A tyrosine on a strand of an N-acetyltransferase from Halobacteria marked this binding site. Around it lay a second tyrosine, a patch of leucines and prolines, and a good many acidic side chains, offering a binder both greasy surface and negative charge.

The target sequence was: MSEYAVREELPTPETFVALREAAGMAERSVEAVERGLPNTVYGVTAVHEPTGDVVGMGRIVGDDGSVYHLCDMAVHPDHQRRGLGSRMMDALMAYVEETAPPSAYVNLMADVDGFYERWGFEATAPASEGMYYRVE

The 83-residue minibinder started as: DALEREIERLEKILERLKKENKAVKEAKKRNEAAVAARGSSTSADDAIENFLDFNLKVLRRHLRIVFKALMPLRYIRNRIREQ

The predicted pose of the binder on its target:
Amino acid sequence: MSEYAVREELPTPETFVALREAAGMAERSVEAVERGLPNTVYGVTAVHEPTGDVVGMGRIVGDDGSVYHLCDMAVHPDHQRRGLGSRMMDALMAYVEETAPPSAYVNLMADVDGFYERWGFEATAPASEGMYYRVE
Amino acid sequence: DALEREIERLEKILERLKKENKAVKEAKKRNEAAVAARGSSTSADDAIENFLDFNLKVLRRHLRIVFKALMPLRYIRNRIREQ
């Protein structure tokens, strides 16, 4: 039995913010998170069973039909290197396989090499580039 | 309470739908492999393929409906538990 469970549910806003901070990810305002999380298409958490702590998360946003954006993938540093990222990706991609119609576009912004390719993702370069804008 | 009971009800439906979806996808792969091995398809093969595709379309719709109901309920439950 693994000491971690991957659950098909969303973190609370407080947990979401804490995990992003712990993982060194860019800040998200409380307002943005509280409004955004309920609009999530599908999401998962990783839970450390002995403590009950939520130590990982990942989610899909989009229109739940034509465009699926995987985002907010994070694992608490103290619980990394335990396969939780892979387990969460397995769940997210199972949702896509089970519910997405043919031709749906699935994307993410990878911050690591060699991880997401396992689920069939390819770089969009050189045909296109990822671009971002931060609202101030 | 009523929230936990509804979550449990939806979870049982979801489990059944996931099993059905997997079974239909496996059947579709077997039919496609058999056609490829023979190098041709028959009218019976086409009918089977159409039936399986229809079932997959229905299952995708049902799975989405169940997830759309379940995810918010779990979110609300978790918000309440943290109060």

All structures and binding effects described here were predicted by computation, and none was measured.

In the starting model, the binder's second helix made most of the contact. Its Phe67, Met71 and Tyr75 lay across the target's tyrosines and leucines, flanked by arginines, while Lys18 and Lys25 reached from the first helix to target glutamates. Each round mutated the best design so far, called the baseline, and was compared with it.

Round 1 tried Phe67→Thr, which ranked worse. The binder's phenylalanine had rested against the target's Glu8, Tyr42 and Tyr95, and with threonine the binder could not be placed with confidence. A small, polar side chain was probably a poor substitute for a ring among aromatic neighbors.

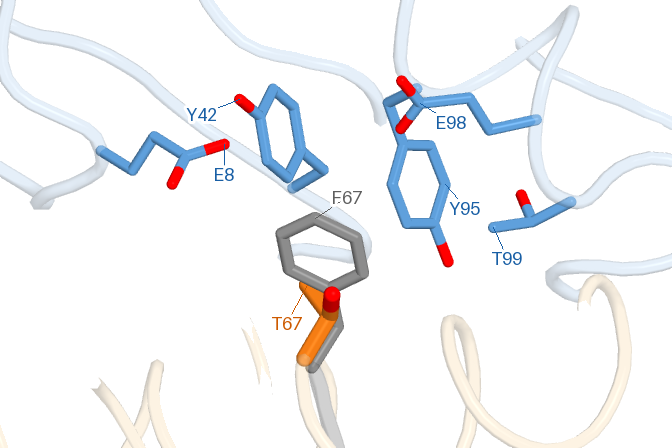
Phe67→Thr beside target Glu8, Tyr42 and Tyr95, with the old side chain in gray, the new one in orange and target residues in blue. Throughout, dashed lines are the polar contacts of just the one model drawn; some don't hold up in repeat predictions, and the text doesn't count them.

Round 2 paired Ala44→Gly with Asn78→Val, and predicted affinity increased. Both sat on the second helix, but position 44 made no steady target contact before or after. Asn78 had only grazed the target's Glu9, Leu10 and Thr12, whereas valine settled against Glu9. Binder Arg74 also gained a salt bridge to target Glu8, although Phe67 and Tyr75 gave up some packing. Valine seemed the likelier contributor, but neither mutation was tested alone. Both entered the baseline.

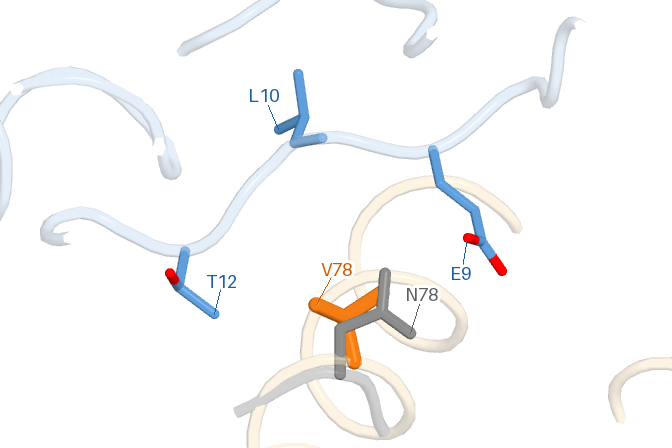
Asn78→Val next to target Glu9, Leu10 and Thr12.

In round 3, Met71→Leu with Val78→Gln ranked far worse. Binder Met71 had touched the target's Glu8, Leu10, Tyr42 and Gly43, and the variant had no reliable bound arrangement. Branched leucine may not have fitted where flexible methionine did, but Val78's packing against target Glu9 was disturbed at the same time.

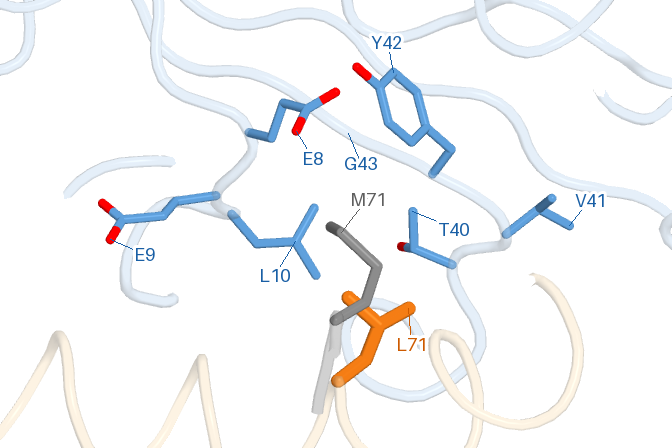
Met71→Leu overlaid on the earlier design's pose, near target Glu8, Leu10, Tyr42 and Gly43.

Arg60→Lys and Tyr75→Val, in round 4, were computed to be strongly unfavorable. Arg60 had lain against the target's Thr99 and Pro101. Lysine instead touched Glu98 and Thr99 and hydrogen-bonded to the backbone of Glu97 and Ala100. Farther along the binder helix, Tyr75 had covered target Leu10 and Leu37, while valine scarcely reached Leu10. The new hydrogen bonds apparently could not make up for the lost nonpolar contact.

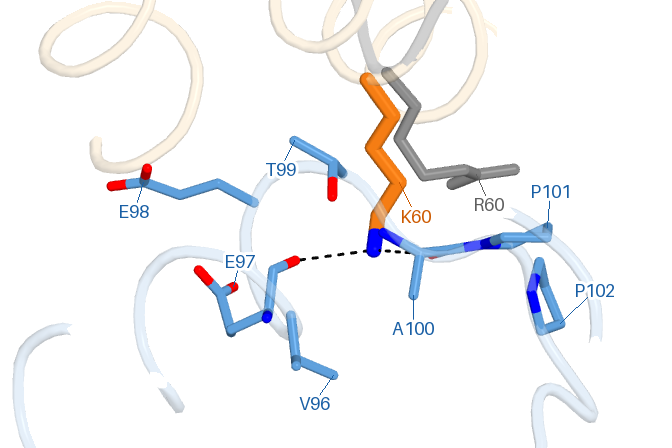
Arg60→Lys beside the target stretch from Val96 to Pro102.

Round 5 combined Lys25→Leu, Arg74→His and Val78→Ala, and predicted affinity decreased sharply. Lys25 had hydrogen-bonded to the backbone of target Glu97, Arg74 had held target Glu8 through a salt bridge and a backbone hydrogen bond, and Val78 had leaned on target Glu9. No trustworthy complex emerged. Removing positive charge from beside these glutamates was a plausible cause, though the individual effects could not be separated.

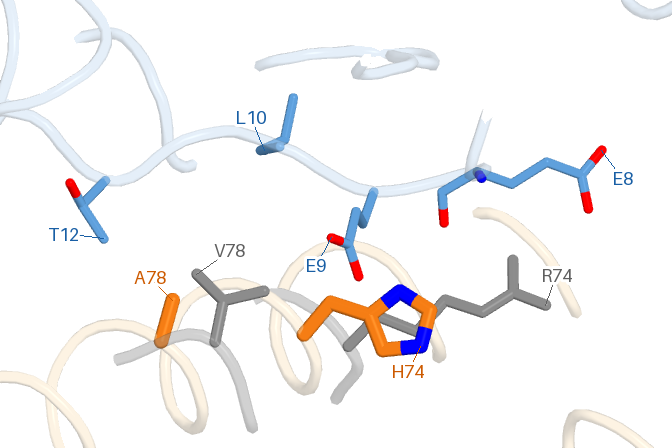
Arg74→His and Val78→Ala with target Glu8, Glu9, Leu10 and Thr12.

With Leu63→Val, Phe67→Leu and Met71→Gln, round 6 ranked far worse. These positions ran along one face of the second helix, where Leu63 had met target Glu98, and Phe67 and Met71 had shared target Tyr42. The variant's placement was uncertain, perhaps because that hydrophobic face had become both smaller and more polar.

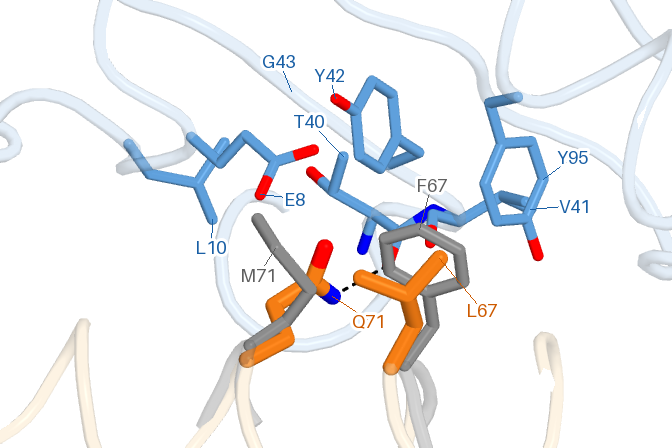
Met71→Gln and Phe67→Leu near target Glu8, Leu10, Tyr42 and Tyr95.

Round 7 made the single mutation Lys18→Arg, which was computed to be highly unfavorable. From the first helix, lysine had formed a salt bridge with target Glu8 and rested against Glu98. Arginine kept the charge, yet the prediction settled on no clear binding mode. Charge alone therefore seemed insufficient here, and the broader tip of arginine may have fitted less well.

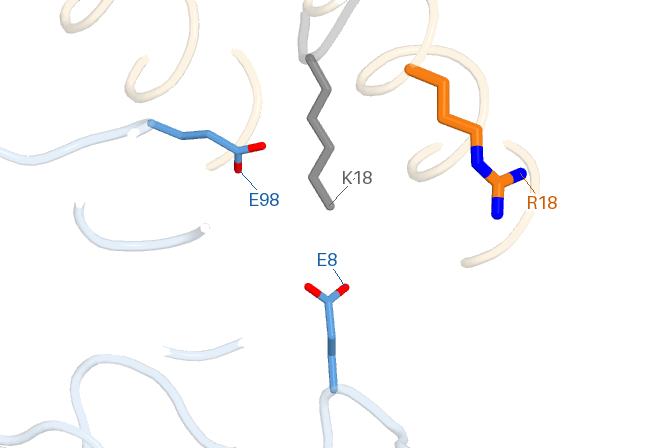
Lys18→Arg superimposed on the earlier design's pose, with target Glu8 and Glu98.

Round 8 brought Arg60→Ser and Tyr75→Thr, and the modelled interface deteriorated badly. Serine still touched target Thr99 and hydrogen-bonded to the backbone of Glu98, but no longer reached Pro101. Threonine lost target Leu37 and only brushed Leu10. As in round 4, shrinking both side chains cost packing, and either mutation could have been responsible.

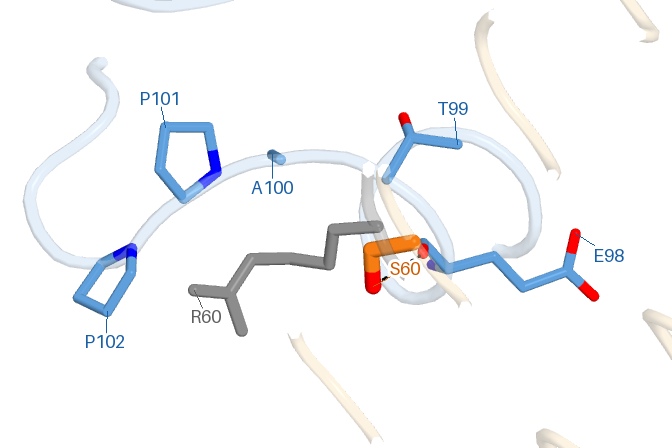
Arg60→Ser alongside target residues Glu98 through Pro102.

Arg79→Met ranked better in round 9 and was carried forward. Near the end of the second helix, both side chains lay against the target's Thr12 and Pro13, and binder Arg74 actually lost its packing against target Glu9, so the contacts did not explain the gain. Possibly methionine suited the threonine methyl group and proline ring by offering a long, flexible chain without a charge.

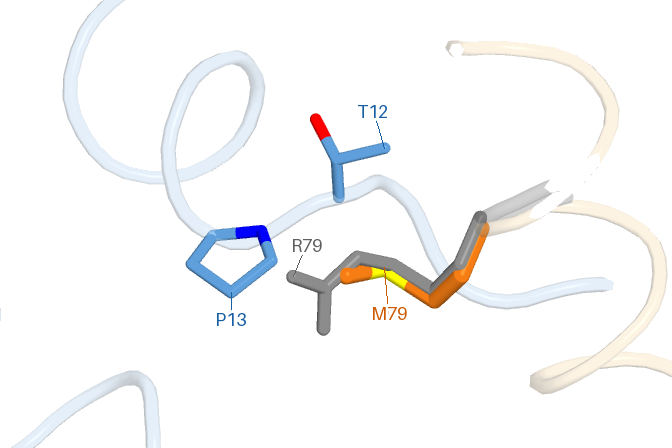
Arg79→Met beside target Thr12 and Pro13.

Round 10 introduced Asp1→Ser, Arg64→His and Glu82→Ala, and the modelled interface improved. Binder Arg64 had simply rested against the target's Asp64, whereas histidine hydrogen-bonded to it. Position 1 had no steady target contact in either form, and alanine at 82 kept only a trace of the contact with target Thr12. The hydrogen bond may have helped, as may shedding acidic residues opposite an acidic target. All three mutations joined the baseline.

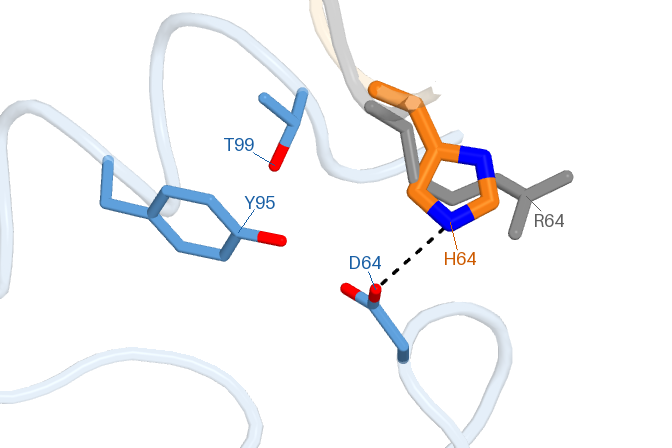
Binder Arg64→His with target Asp64, Tyr95 and Thr99.

For Tyr75→Leu, Arg77→Lys and Met79→His in round 11, predicted affinity fell steeply. Tyr75 had spanned the target's Leu10, Leu37 and Pro38, Arg77 had formed a salt bridge with target Glu9, and Met79 had covered target Thr12 and Pro13. Leucine remained hydrophobic and lysine remained positive, but with no dependable model of the complex, the damage could not be traced to any one position.

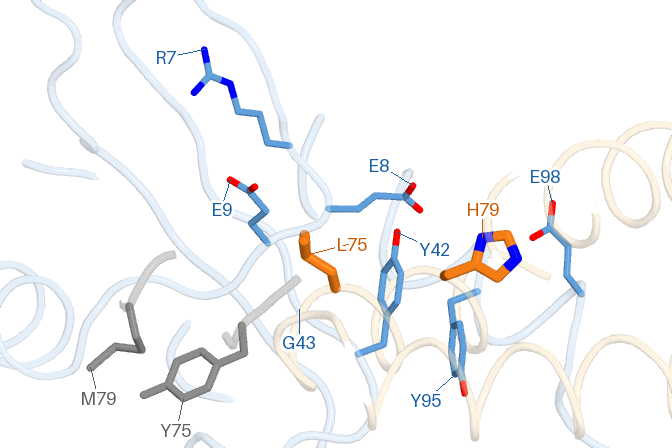
Tyr75→Leu and Met79→His overlaid on the earlier design's pose, with target residues including Glu8, Glu9, Tyr42 and Tyr95.

Round 12 applied Phe67→Thr to the updated baseline, and it again ranked worse. This time threonine could be seen touching target Tyr42 and Tyr95, though not Thr99 as the ring had. Binder His64 gained contacts with target Asp64 and Tyr95, while binder Arg60 came away from target Thr99 and Pro101. The ring's bulk may have helped seat the neighboring stretch of helix.

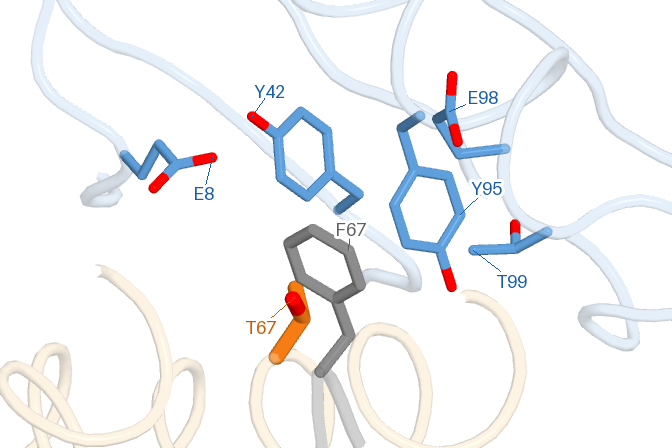
Phe67→Thr among target Tyr42, Tyr95 and Thr99.

Met79→Val, tested alone in round 13, was computed to be very unfavorable. Methionine had reached the target's Thr12 and Pro13, but valine made no lasting contact. Binder Arg77 also lost its salt bridge to target Glu9, and binder Lys18 and Leu63 left target Glu98. Since arginine had reached the same patch as methionine, length appeared to matter more than hydrophobicity alone.

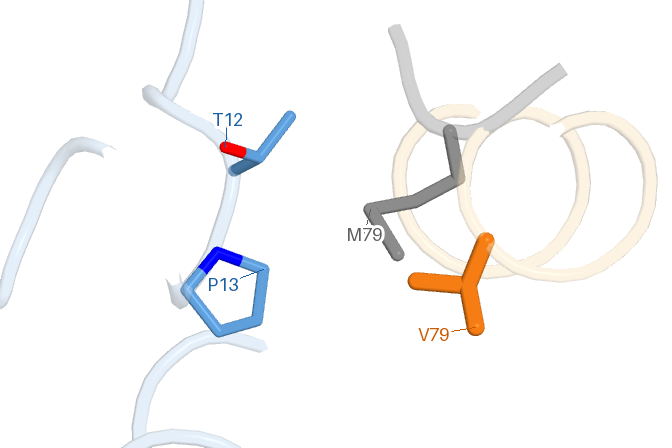
Met79→Val with target Thr12 and Pro13.

In round 14, Asn21→Tyr plus Leu63→Gln made the modelled interface deteriorate severely. On the first helix, Asn21 had hardly met the target, while tyrosine hydrogen-bonded to the backbone of target Glu97 and lay against Glu98. Leu63 had packed against that same Glu98, which glutamine only skimmed, and binder Lys18 lost its contact there too. The tyrosine may have displaced useful packing, or its gains may have been outweighed by the loss of leucine.

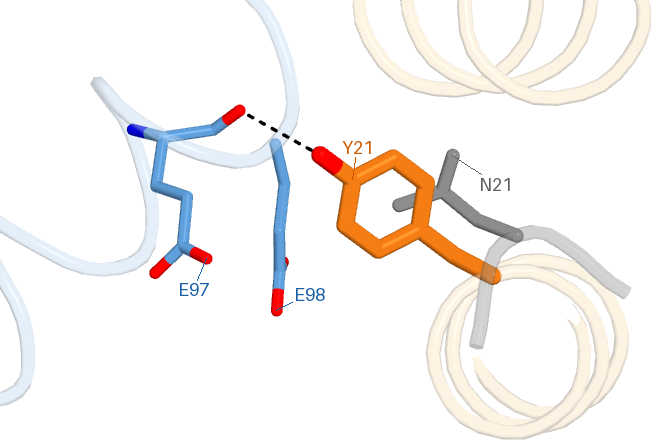
Asn21→Tyr next to target Glu97 and Glu98.

Round 15 tested Lys18→Thr, and predicted affinity decreased greatly. In this baseline the lysine rested on target Glu98. Threonine had no consistent contact, and binder Leu63 lost its hold on Glu98 as well. Together with round 7, this suggested a need for a long, slender side chain, with threonine too short and arginine too broad at the tip.

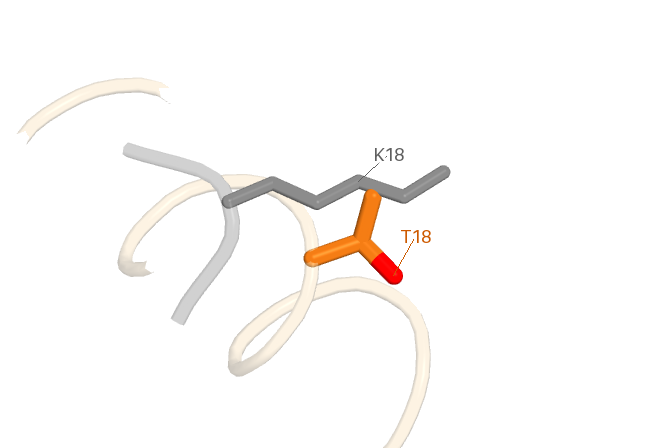
Lys18→Thr with the old binder laid onto the new pose, where no target residue was near enough to draw.

Val78→Tyr ranked far worse in round 16. Valine had sat against Glu9 in a target loop, and with tyrosine the binder found no convincing position. A large ring probably crowded a spot that had accommodated the smaller asparagine and valine.

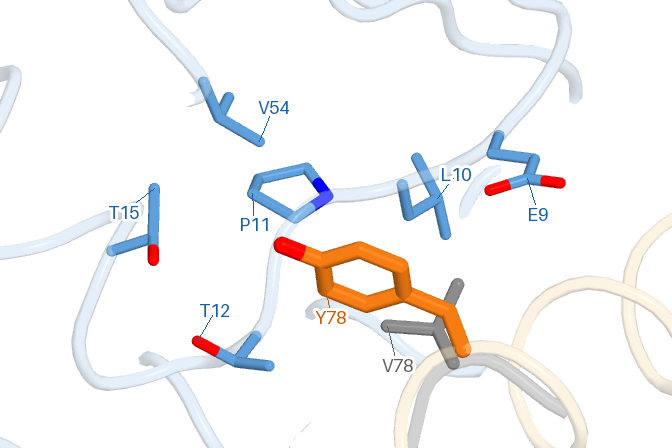
Val78→Tyr near target Glu9, Leu10, Pro11 and Thr12.

Round 17 coupled His64→Arg with Tyr75→Val, a pairing computed to be strongly unfavorable. It removed the histidine that had hydrogen-bonded to target Asp64 and the ring that had covered target Leu10, Leu37 and Pro38, leaving the complex poorly defined. Earlier designs had docked with arginine at binder position 64, so suspicion fell more on the loss of Tyr75, although that mutation was never isolated.

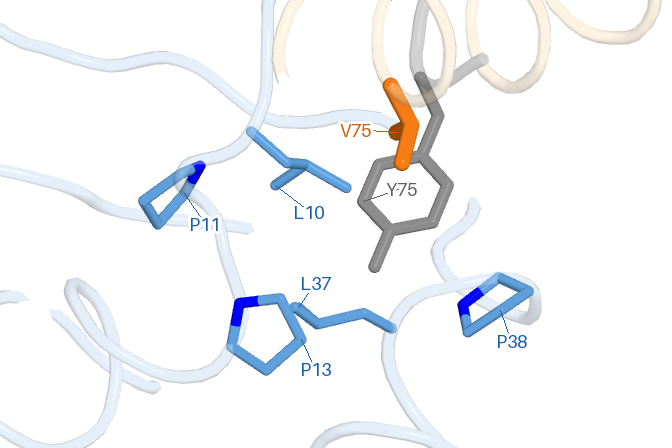
Tyr75→Val beside target Leu10, Pro13, Leu37 and Pro38.

After Lys18→Arg, Asn21→Arg and Arg60→Phe in round 18, predicted affinity dropped a long way. Binder Arg60 had stretched along the target from Thr99 to Pro102, while Lys18 had touched target Glu98 and Asn21 had only grazed it. The variant could not be positioned reliably. Lys18→Arg had ranked far worse by itself, so this result said little about the other two mutations.

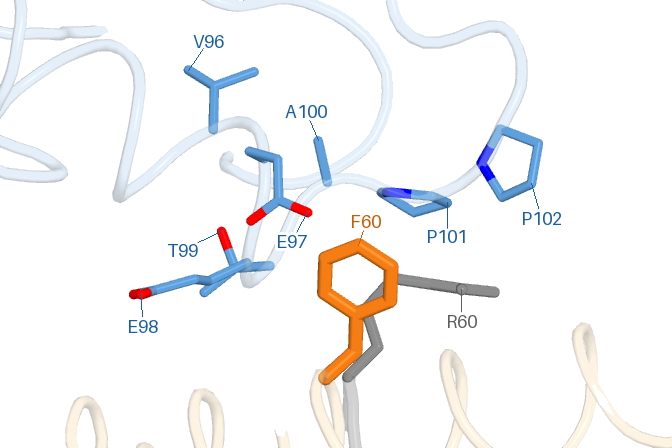
Arg60→Phe placed on the earlier design's pose, along target Val96 to Pro102.

Round 19 tried Leu63→Tyr and Arg74→Tyr, which together ranked far worse. Leu63 had leaned on target Glu98, Arg74 had formed a salt bridge with target Glu8, and no credible bound structure was found for the variant. Tyrosine could not supply the charge at 74 and may have been too bulky at 63.

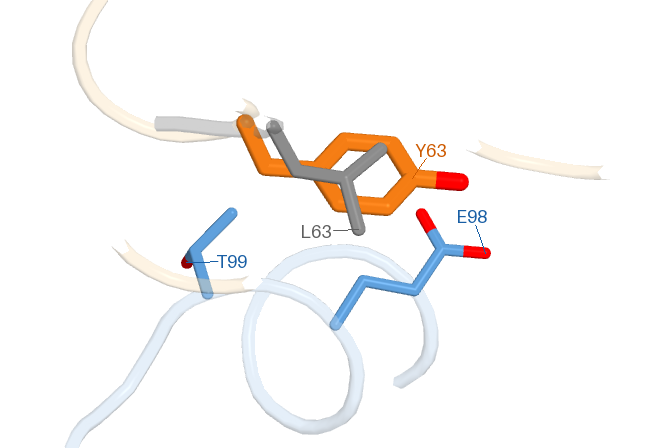
Leu63→Tyr with target Glu98 and Thr99.

The best design overall was the baseline set in round 10, carrying Asp1→Ser, Ala44→Gly, Arg64→His, Asn78→Val, Arg79→Met and Glu82→Ala. It ranked far better than the start, and its interface was predicted with confidence.

Its sequence was: SALEREIERLEKILERLKKENKAVKEAKKRNEAAVAARGSSTSGDDAIENFLDFNLKVLRRHLHIVFKALMPLRYIRVMIRAQ

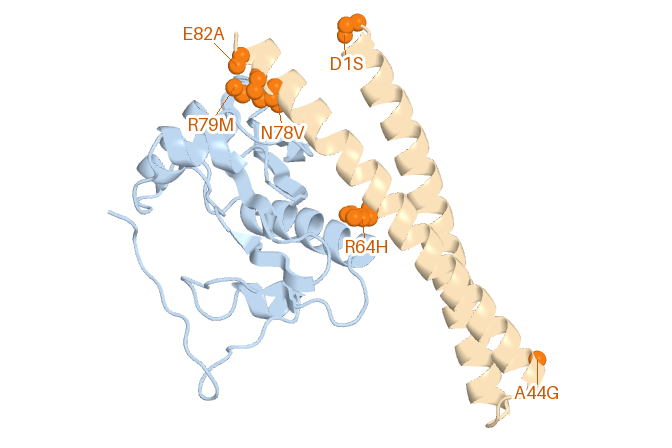
The whole final complex, with the target in pale blue, the binder in pale orange and side chains that differ from the start as orange spheres.

Against this target, the predictions favored a helix with aromatic and nonpolar side chains bordered by positive charge. Single mutations gave the clearest lessons: phenylalanine at binder position 67 against target Tyr42 and Tyr95, a long, uncharged methionine at 79 over target Thr12 and Pro13, a compact valine at 78 beside target Glu9, and lysine at 18 near target Glu98.

Combined mutations gave more tentative support to Tyr75 over the target's leucine patch, Arg60 along target Thr99 to Pro102, Leu63 on target Glu98 and His64 as a hydrogen-bond partner for target Asp64. The same held for binder Lys25, Arg74 and Arg77, paired respectively with target Glu97, Glu8 and Glu9. Variants replacing binder Met71 also ranked far worse, although it was not among the final model's contacts. The predictions disfavored shrinking the aromatic residues, shortening the side chains at 18 or 79, putting a large ring at 78 and removing positive charges that faced glutamates. Even exchanging lysine for arginine at 18 carried a large predicted cost.